The binder covered a largely helical surface of a protein from the Pseudomonas prophage PssSM-01. Leucines, alanines and methionines formed hydrophobic patches there, bordered by a row of acidic side chains and by a pair of arginines.

Target sequence: MLYGDQQIMVALLSRLNRNQLALGAAVEELAIWIDQRGSTDVSGRAMEHLEELAANADFISEALLTLMDSAQDKHQSDS

The starting design was a 76-residue minibinder that laid its first two helices against this surface.

Starting sequence: RETFTERMKEKQAKLLDRLVDLLEEYAEKGELDESFLNAFREVAHNALGLSEEEFEAMKKMSPEELAEFVLSKIKQ

Predicted starting complex, target first:
């Protein structure tokens, strides 16, 4: 049954998204601390990774919405 | 300047706002099912960092109450 697998998939993706957001916040605090101490090259590279995490968060959010909308759209479009 | 946490909280709020729109649309059409409700509550639980008590309370809410609850949490 598709909707059972979709529930598990949505829950997993949502939890992983929460995890990456928490990790990104921790990295940002460290990057700012490092930058204030003059390691601007290290800080700059960390900030580039944060932008990648932000893009992944956007992708995950759109995927969650699509999965939840697509499940209902399947039932809709059959009409 | 916004922190990463503030930026991501805003993104999660936008996701939940769009999900509330879907919830209300499907409820109005009589097409809301338990699979969607289960997924909605899971996303809200994770995105808002809800307590277990709040999560259980969501299971007892009508679709209208659930939408209002989530929207109020986004404003916090």
């Amino acid at each position: 049954m598709l909707y059972g697998d979709q529930q598990i998939m949505v829950a997993l993706l949502s939890r992983l998204n929460r995890n990456q957001l928490a990790l990104g916040a921790a990295v940002e605090e460290l990057a700012i601390w490092i930058d204030q101490r003059g390691s601007t090259d290290v800080s700059g590279r960390a900030m580039e990774h944060l932008e990648e995490l932000a893009a992944n968060a956007d992708f995950i959010s759109e995927a969650l919405l699509t999965l939840m909308d697509s499940a209902q759209d399947k039932h809709q479009s059959d009409s | 300047r916004e922190t990463f946490t503030e930026r991501m909280k805003e993104k999660q709020a936008k996701l939940l706002d769009r999900l509330v729109d879907l919830l209300e649309e499907y409820a109005e059409k009589g097409e809301l099912d338990e699979s969607f409700l289960n997924a909605f509550r899971e996303v809200a639980h994770n995105a808002l960092g809800l307590s277990e008590e709040e999560f259980e309370a969501m299971k007892k809410m009508s679709p209208e109450e659930l939408a209002e609850f989530v929207l109020s949490k986004i404003k916090q």

Each step mutated the incumbent, meaning the best design so far. All structures and changes in binding described here were computed, not measured.

## Step 1: L22R and K29P

Two mutations were made in helix 1: L to R at position 22 and K to P at position 29. The leucine had rested against target D69, while the lysine only grazed target Q76. Predicted binding was about the same, and neither was kept. R22 formed a salt bridge with target D69 and reached target L65, but binder R18 lost its contact with L65, so gains and losses may have cancelled.

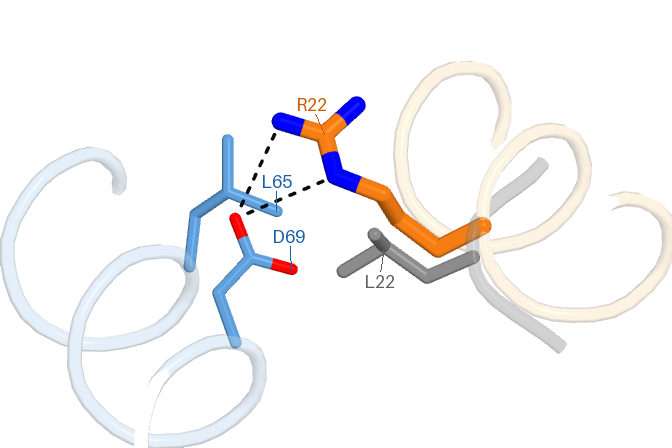
L22R is shown with the old side chain in gray, the new one in orange, and target L65 and D69 in blue. Only one of the repeated predictions is pictured each time, with dashes for its possible hydrogen bonds; the discussion ignores those that don't recur across predictions.

## Step 2: N46H

In helix 2, N to H at position 46 replaced a residue that hydrogen-bonded to target S14 and R15 and lay against target R18. The mutation was computed to be neutral, and the incumbent stayed. Histidine touched all three residues and kept the bond to R15, apparently an even trade.

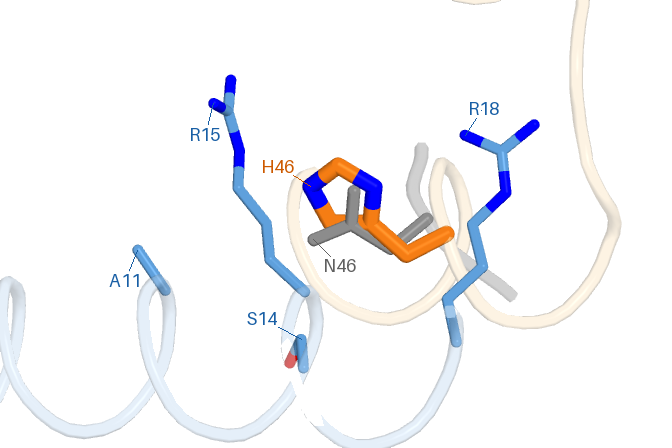
N46H is shown with target A11, S14, R15 and R18.

## Step 3: M8Q

M to Q at position 8 altered a helix 1 side chain that touched target L21 and A54. Predicted binding was stronger, and Q8 was carried forward. The glutamine retained only the L21 contact, but binder T5 gained a backbone hydrogen bond with target E28, and binder N46 gained a hydrogen bond to target R18. The benefit may therefore have come from a small shift in how the binder sat.

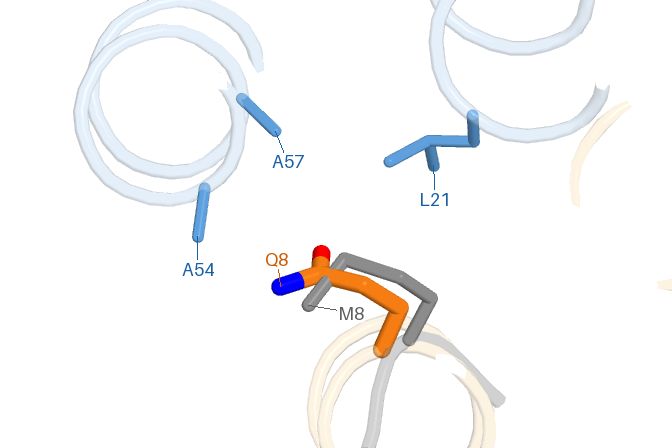
M8Q appears beside target L21, A54 and A57.

## Step 4: R7E

The mutation was R to E at position 7, in helix 1. The arginine had formed a salt bridge with target E51 in the starting design, though it only brushed that residue in the incumbent. Predicted binding was far weaker, so R7 stayed. The variant could not be placed reliably on the target. Repulsion between the new glutamate and target E51 was a plausible cause.

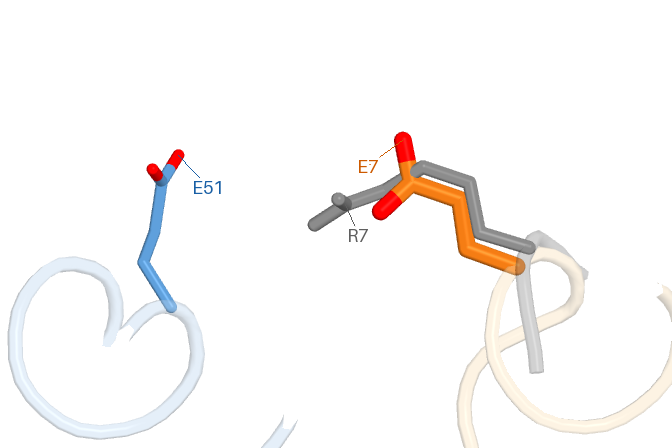
R7E is shown near target E51, with the variant laid onto the earlier design's pose.

## Step 5: K11M and R18T

This step combined K to M at position 11 with R to T at position 18, both in helix 1. The lysine had made a salt bridge with target D58, and the arginine had made one with target E62 while leaning on L65. The pair was computed to be highly unfavorable and was dropped. M11 touched target A57 and D58, and T18 still met target L65, but both salt bridges were gone. Lost charge pairing probably mattered, although this step could not separate the two mutations.

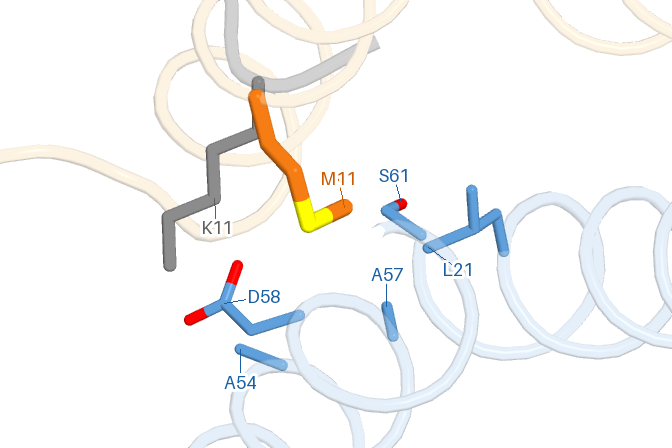
K11M is drawn with target L21, A54, A57, D58 and S61.

## Step 6: F4W

Near the start of helix 1, F to W at position 4 enlarged a ring that sat among target G24, A25, L50, L53 and A54. The change was computed to be favorable, and W4 joined the incumbent. Tryptophan kept those neighbors and the backbone hydrogen bond with target E28, reached target L21 and M47, and hydrogen-bonded to the backbone of target L50. The indole likely filled this hydrophobic site more fully while supplying a ring NH that phenylalanine lacks.

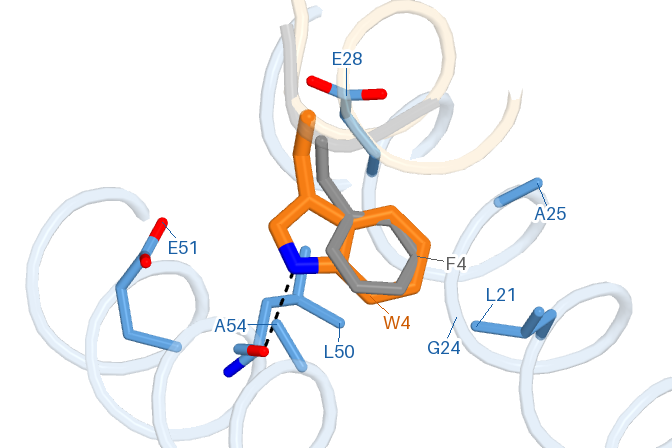
F4W is shown among target L21, G24, A25, E28, L50, E51 and A54.

## Step 7: T3H and Q12L

T to H at position 3 came with Q to L at position 12. The threonine, in the opening loop, had hardly touched target E28, whereas the glutamine in helix 1 lay against target L21 and hydrogen-bonded to S61. Predicted binding became much weaker, and both were discarded. No dependable model of the complex emerged. Leucine could not have kept the bond to target S61, but the histidine might also have been responsible.

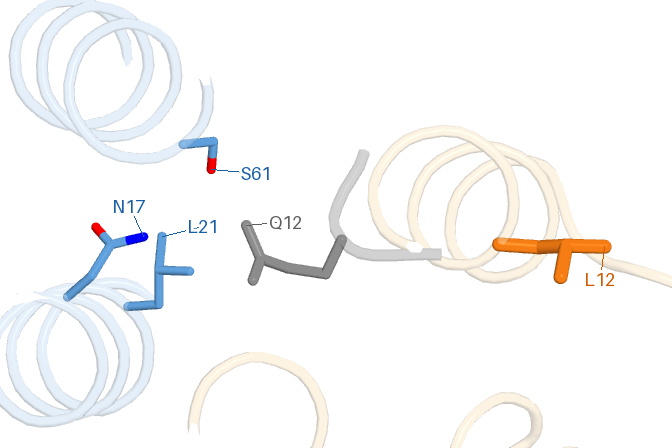
Q12L is shown with target N17, L21 and S61, with the variant superimposed on the earlier design's pose.

## Step 8: Y26K

Late in helix 1, Y to K at position 26 replaced a residue that hydrogen-bonded to target D69 and rested on Q72. There was little change in predicted binding, and Y26 remained. Lysine made a salt bridge with D69 and still touched Q72, so one polar interaction seemed to substitute for another.

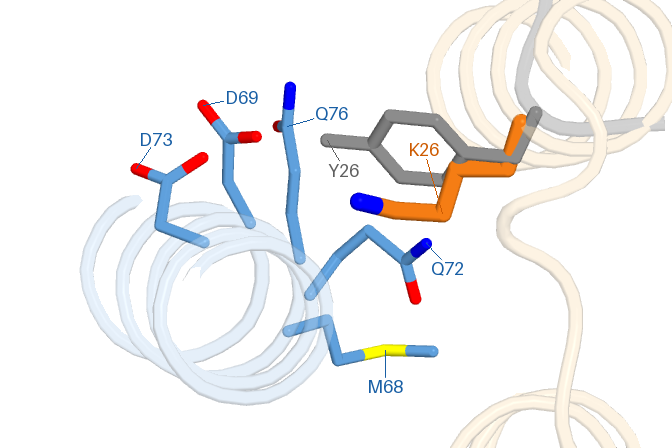
Y26K appears with target M68, D69, Q72, D73 and Q76.

## Step 9: Y26K and H45M

Y to K at position 26 was tried again, now with H to M at position 45 in helix 2. The tyrosine had engaged target D69 and Q72, and the histidine had only skimmed target R15 and R18. Together they were computed to be neutral and were not retained. K26 hydrogen-bonded to target Q72 and the backbone of D69. M45 stayed as marginal as the histidine, which probably left it little influence.

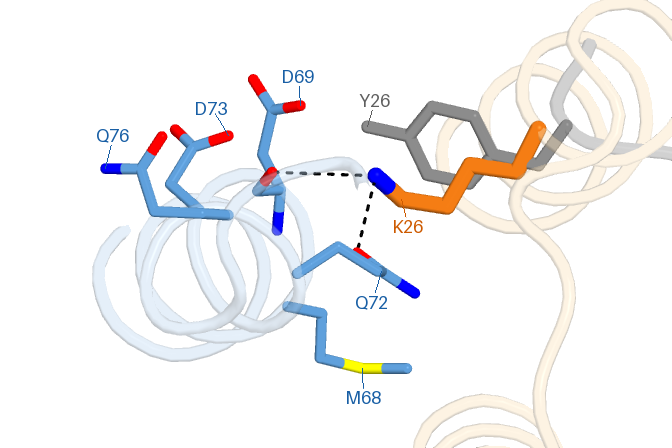
Y26K, from the double mutant, is shown beside target M68, D69, Q72, D73 and Q76.

## Step 10: R18I

R to I at position 18 changed the helix 1 arginine that paired with target E62 and touched L65. Predicted binding held roughly level, leaving the incumbent in place. Isoleucine kept the L65 contact without the salt bridge. That bridge thus appeared dispensable, suggesting that the penalty in step 5 came from losing binder K11, from threonine suiting position 18 poorly, or from the combination.

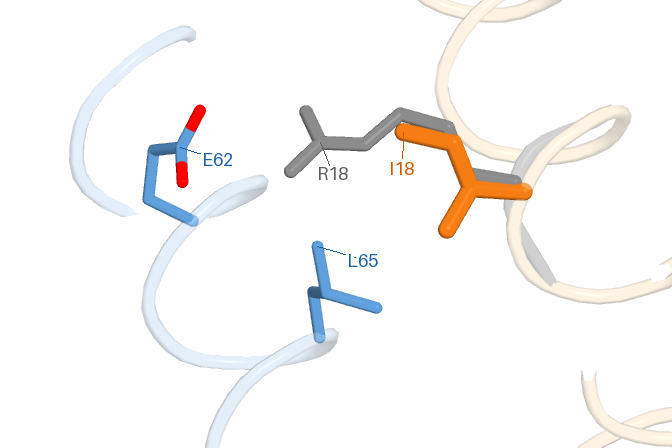
R18I is drawn next to target E62 and L65.

## Step 11: N46Y

N to Y at position 46 replaced an asparagine that by now hydrogen-bonded to target S14, R15 and R18. The mutation was computed to be neither favorable nor unfavorable, and N46 stayed. Tyrosine lay against the same residues without those bonds, and its broad ring may have made up the difference.

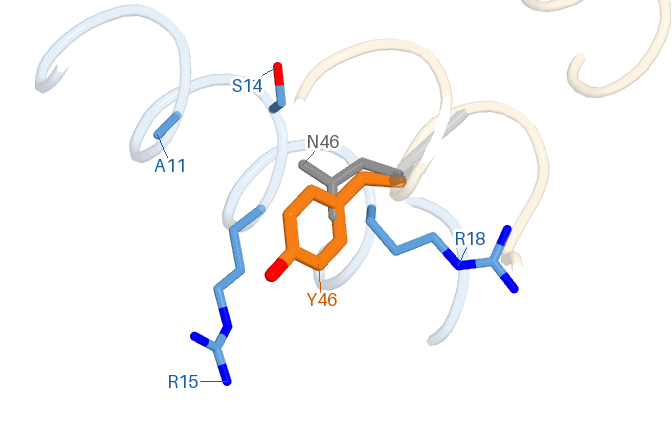
N46Y is shown against target A11, S14, R15 and R18.

## Step 12: A39W

In helix 2, A to W at position 39 replaced a methyl group that met target V10 and M68. Predicted binding was far weaker, and the alanine was retained. Tryptophan added contacts with target Y3, Q7 and Q72, but binder Q12 lost target L21 and S61, and binder W4 lost target A54. The bulky ring probably shifted the binder, disturbing the fit of helix 1.

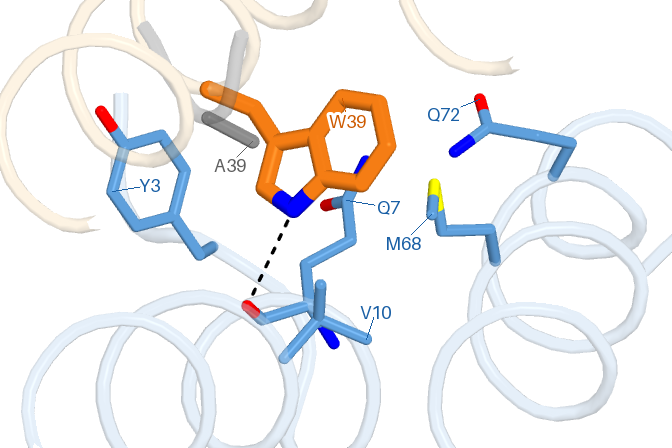
A39W is shown with target Y3, Q7, V10, M68 and Q72, with the old binder laid onto the new pose.

## Step 13: L19M

L to M at position 19 changed a helix 1 residue nestled against target L65 and M68. This was computed to be unfavorable, so L19 stayed. Methionine touched only M68, suggesting that branched leucine spanned the two hydrophobic residues better.

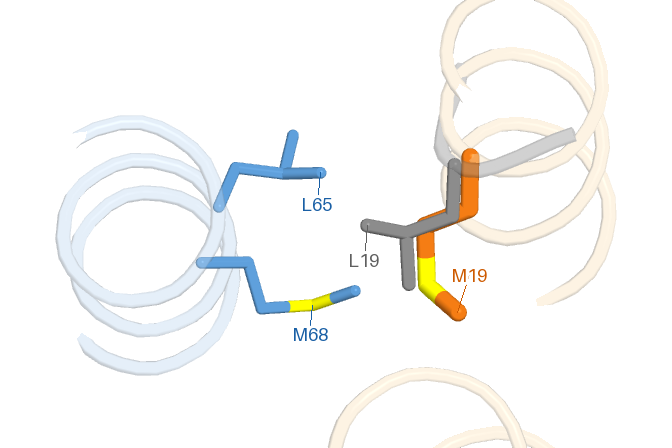
L19M appears alongside target L65 and M68.

## Step 14: R1S and F36L

R to S at position 1 was paired with F to L at position 36. The terminal arginine had no lasting target contact, and the phenylalanine in helix 2 touched target M68 and Q72. The pair gave stronger predicted binding, and both were carried forward. S1 likewise made no steady contact, and L36 kept only M68. Meanwhile binder L22 reached target M68 and binder S35 reached target L2. The smaller leucine may have let its neighbors settle closer, though neither mutation was tested alone.

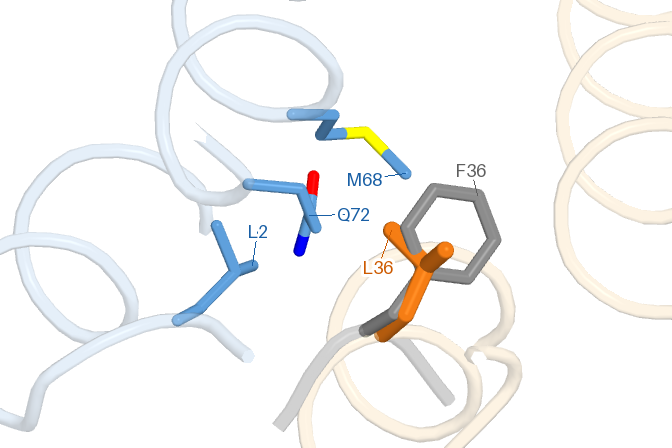
F36L is drawn with target L2, M68 and Q72.

## Step 15: D33V and N46Q

The mutations were D to V at position 33, in a loop, and N to Q at position 46. The aspartate had touched target M1, and the asparagine had hydrogen-bonded to target S14 and R18. Predicted binding was weaker, and neither was adopted. V33 still met M1, while Q46 lost the S14 bond and made a backbone hydrogen bond with target R18. Histidine and tyrosine had lost the S14 bond without penalty, so the contacts did not clearly explain this result.

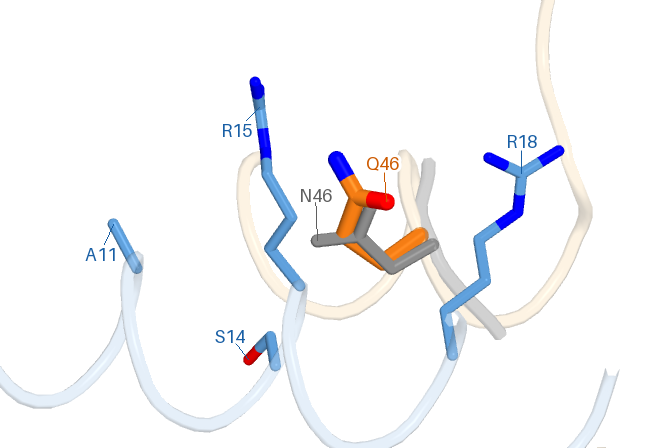
N46Q is shown near target A11, S14, R15 and R18.

## Step 16: N38D and F40Y

Helix 2 received N to D at position 38 and F to Y at position 40. The old residues had made only glancing contact with target Q7 and M68, respectively. Predicted binding was essentially unchanged, and the incumbent stood. Both new side chains remained at the fringe of the interface, which likely explained their lack of effect.

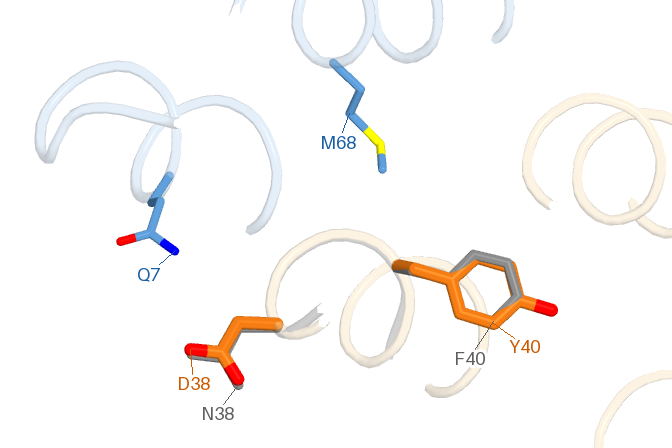
N38D and F40Y are shown with target Q7 and M68.

## The resulting design

The best design carried R1S, F4W, M8Q and F36L, and its predicted binding was far stronger than that of the starting design.

Final sequence: SETWTERQKEKQAKLLDRLVDLLEEYAEKGELDESLLNAFREVAHNALGLSEEEFEAMKKMSPEELAEFVLSKIKQ

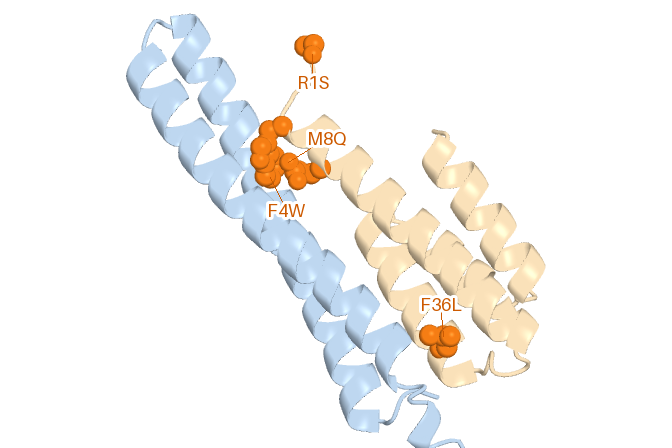
The whole final complex is shown with the target in pale blue, the binder in pale orange, and side chains that differ from the start as orange spheres.

Helix 1 carried most of the modelled interface. The predictions favored tryptophan at binder position 4, in the hydrophobic site around target L21 and L50, glutamine over methionine at position 8, and leucine at position 19 against target L65 and M68. They also favored keeping binder R7 and K11 opposite target E51 and D58, and binder Q12 beside target S61, although the evidence for K11 and Q12 came from paired mutations.

On helix 2, the predictions favored modest hydrophobic side chains against target M68: alanine at position 39 and leucine at position 36, the latter tested only together with S1. Binder positions 18, 22, 26 and 46 tolerated some substitutions, but new salt bridges to target D69 brought no predicted gain. The changes to avoid, by these predictions, were an acid at position 7, removal of the positive charges at 11 and 18 together, and a bulky ring at position 39.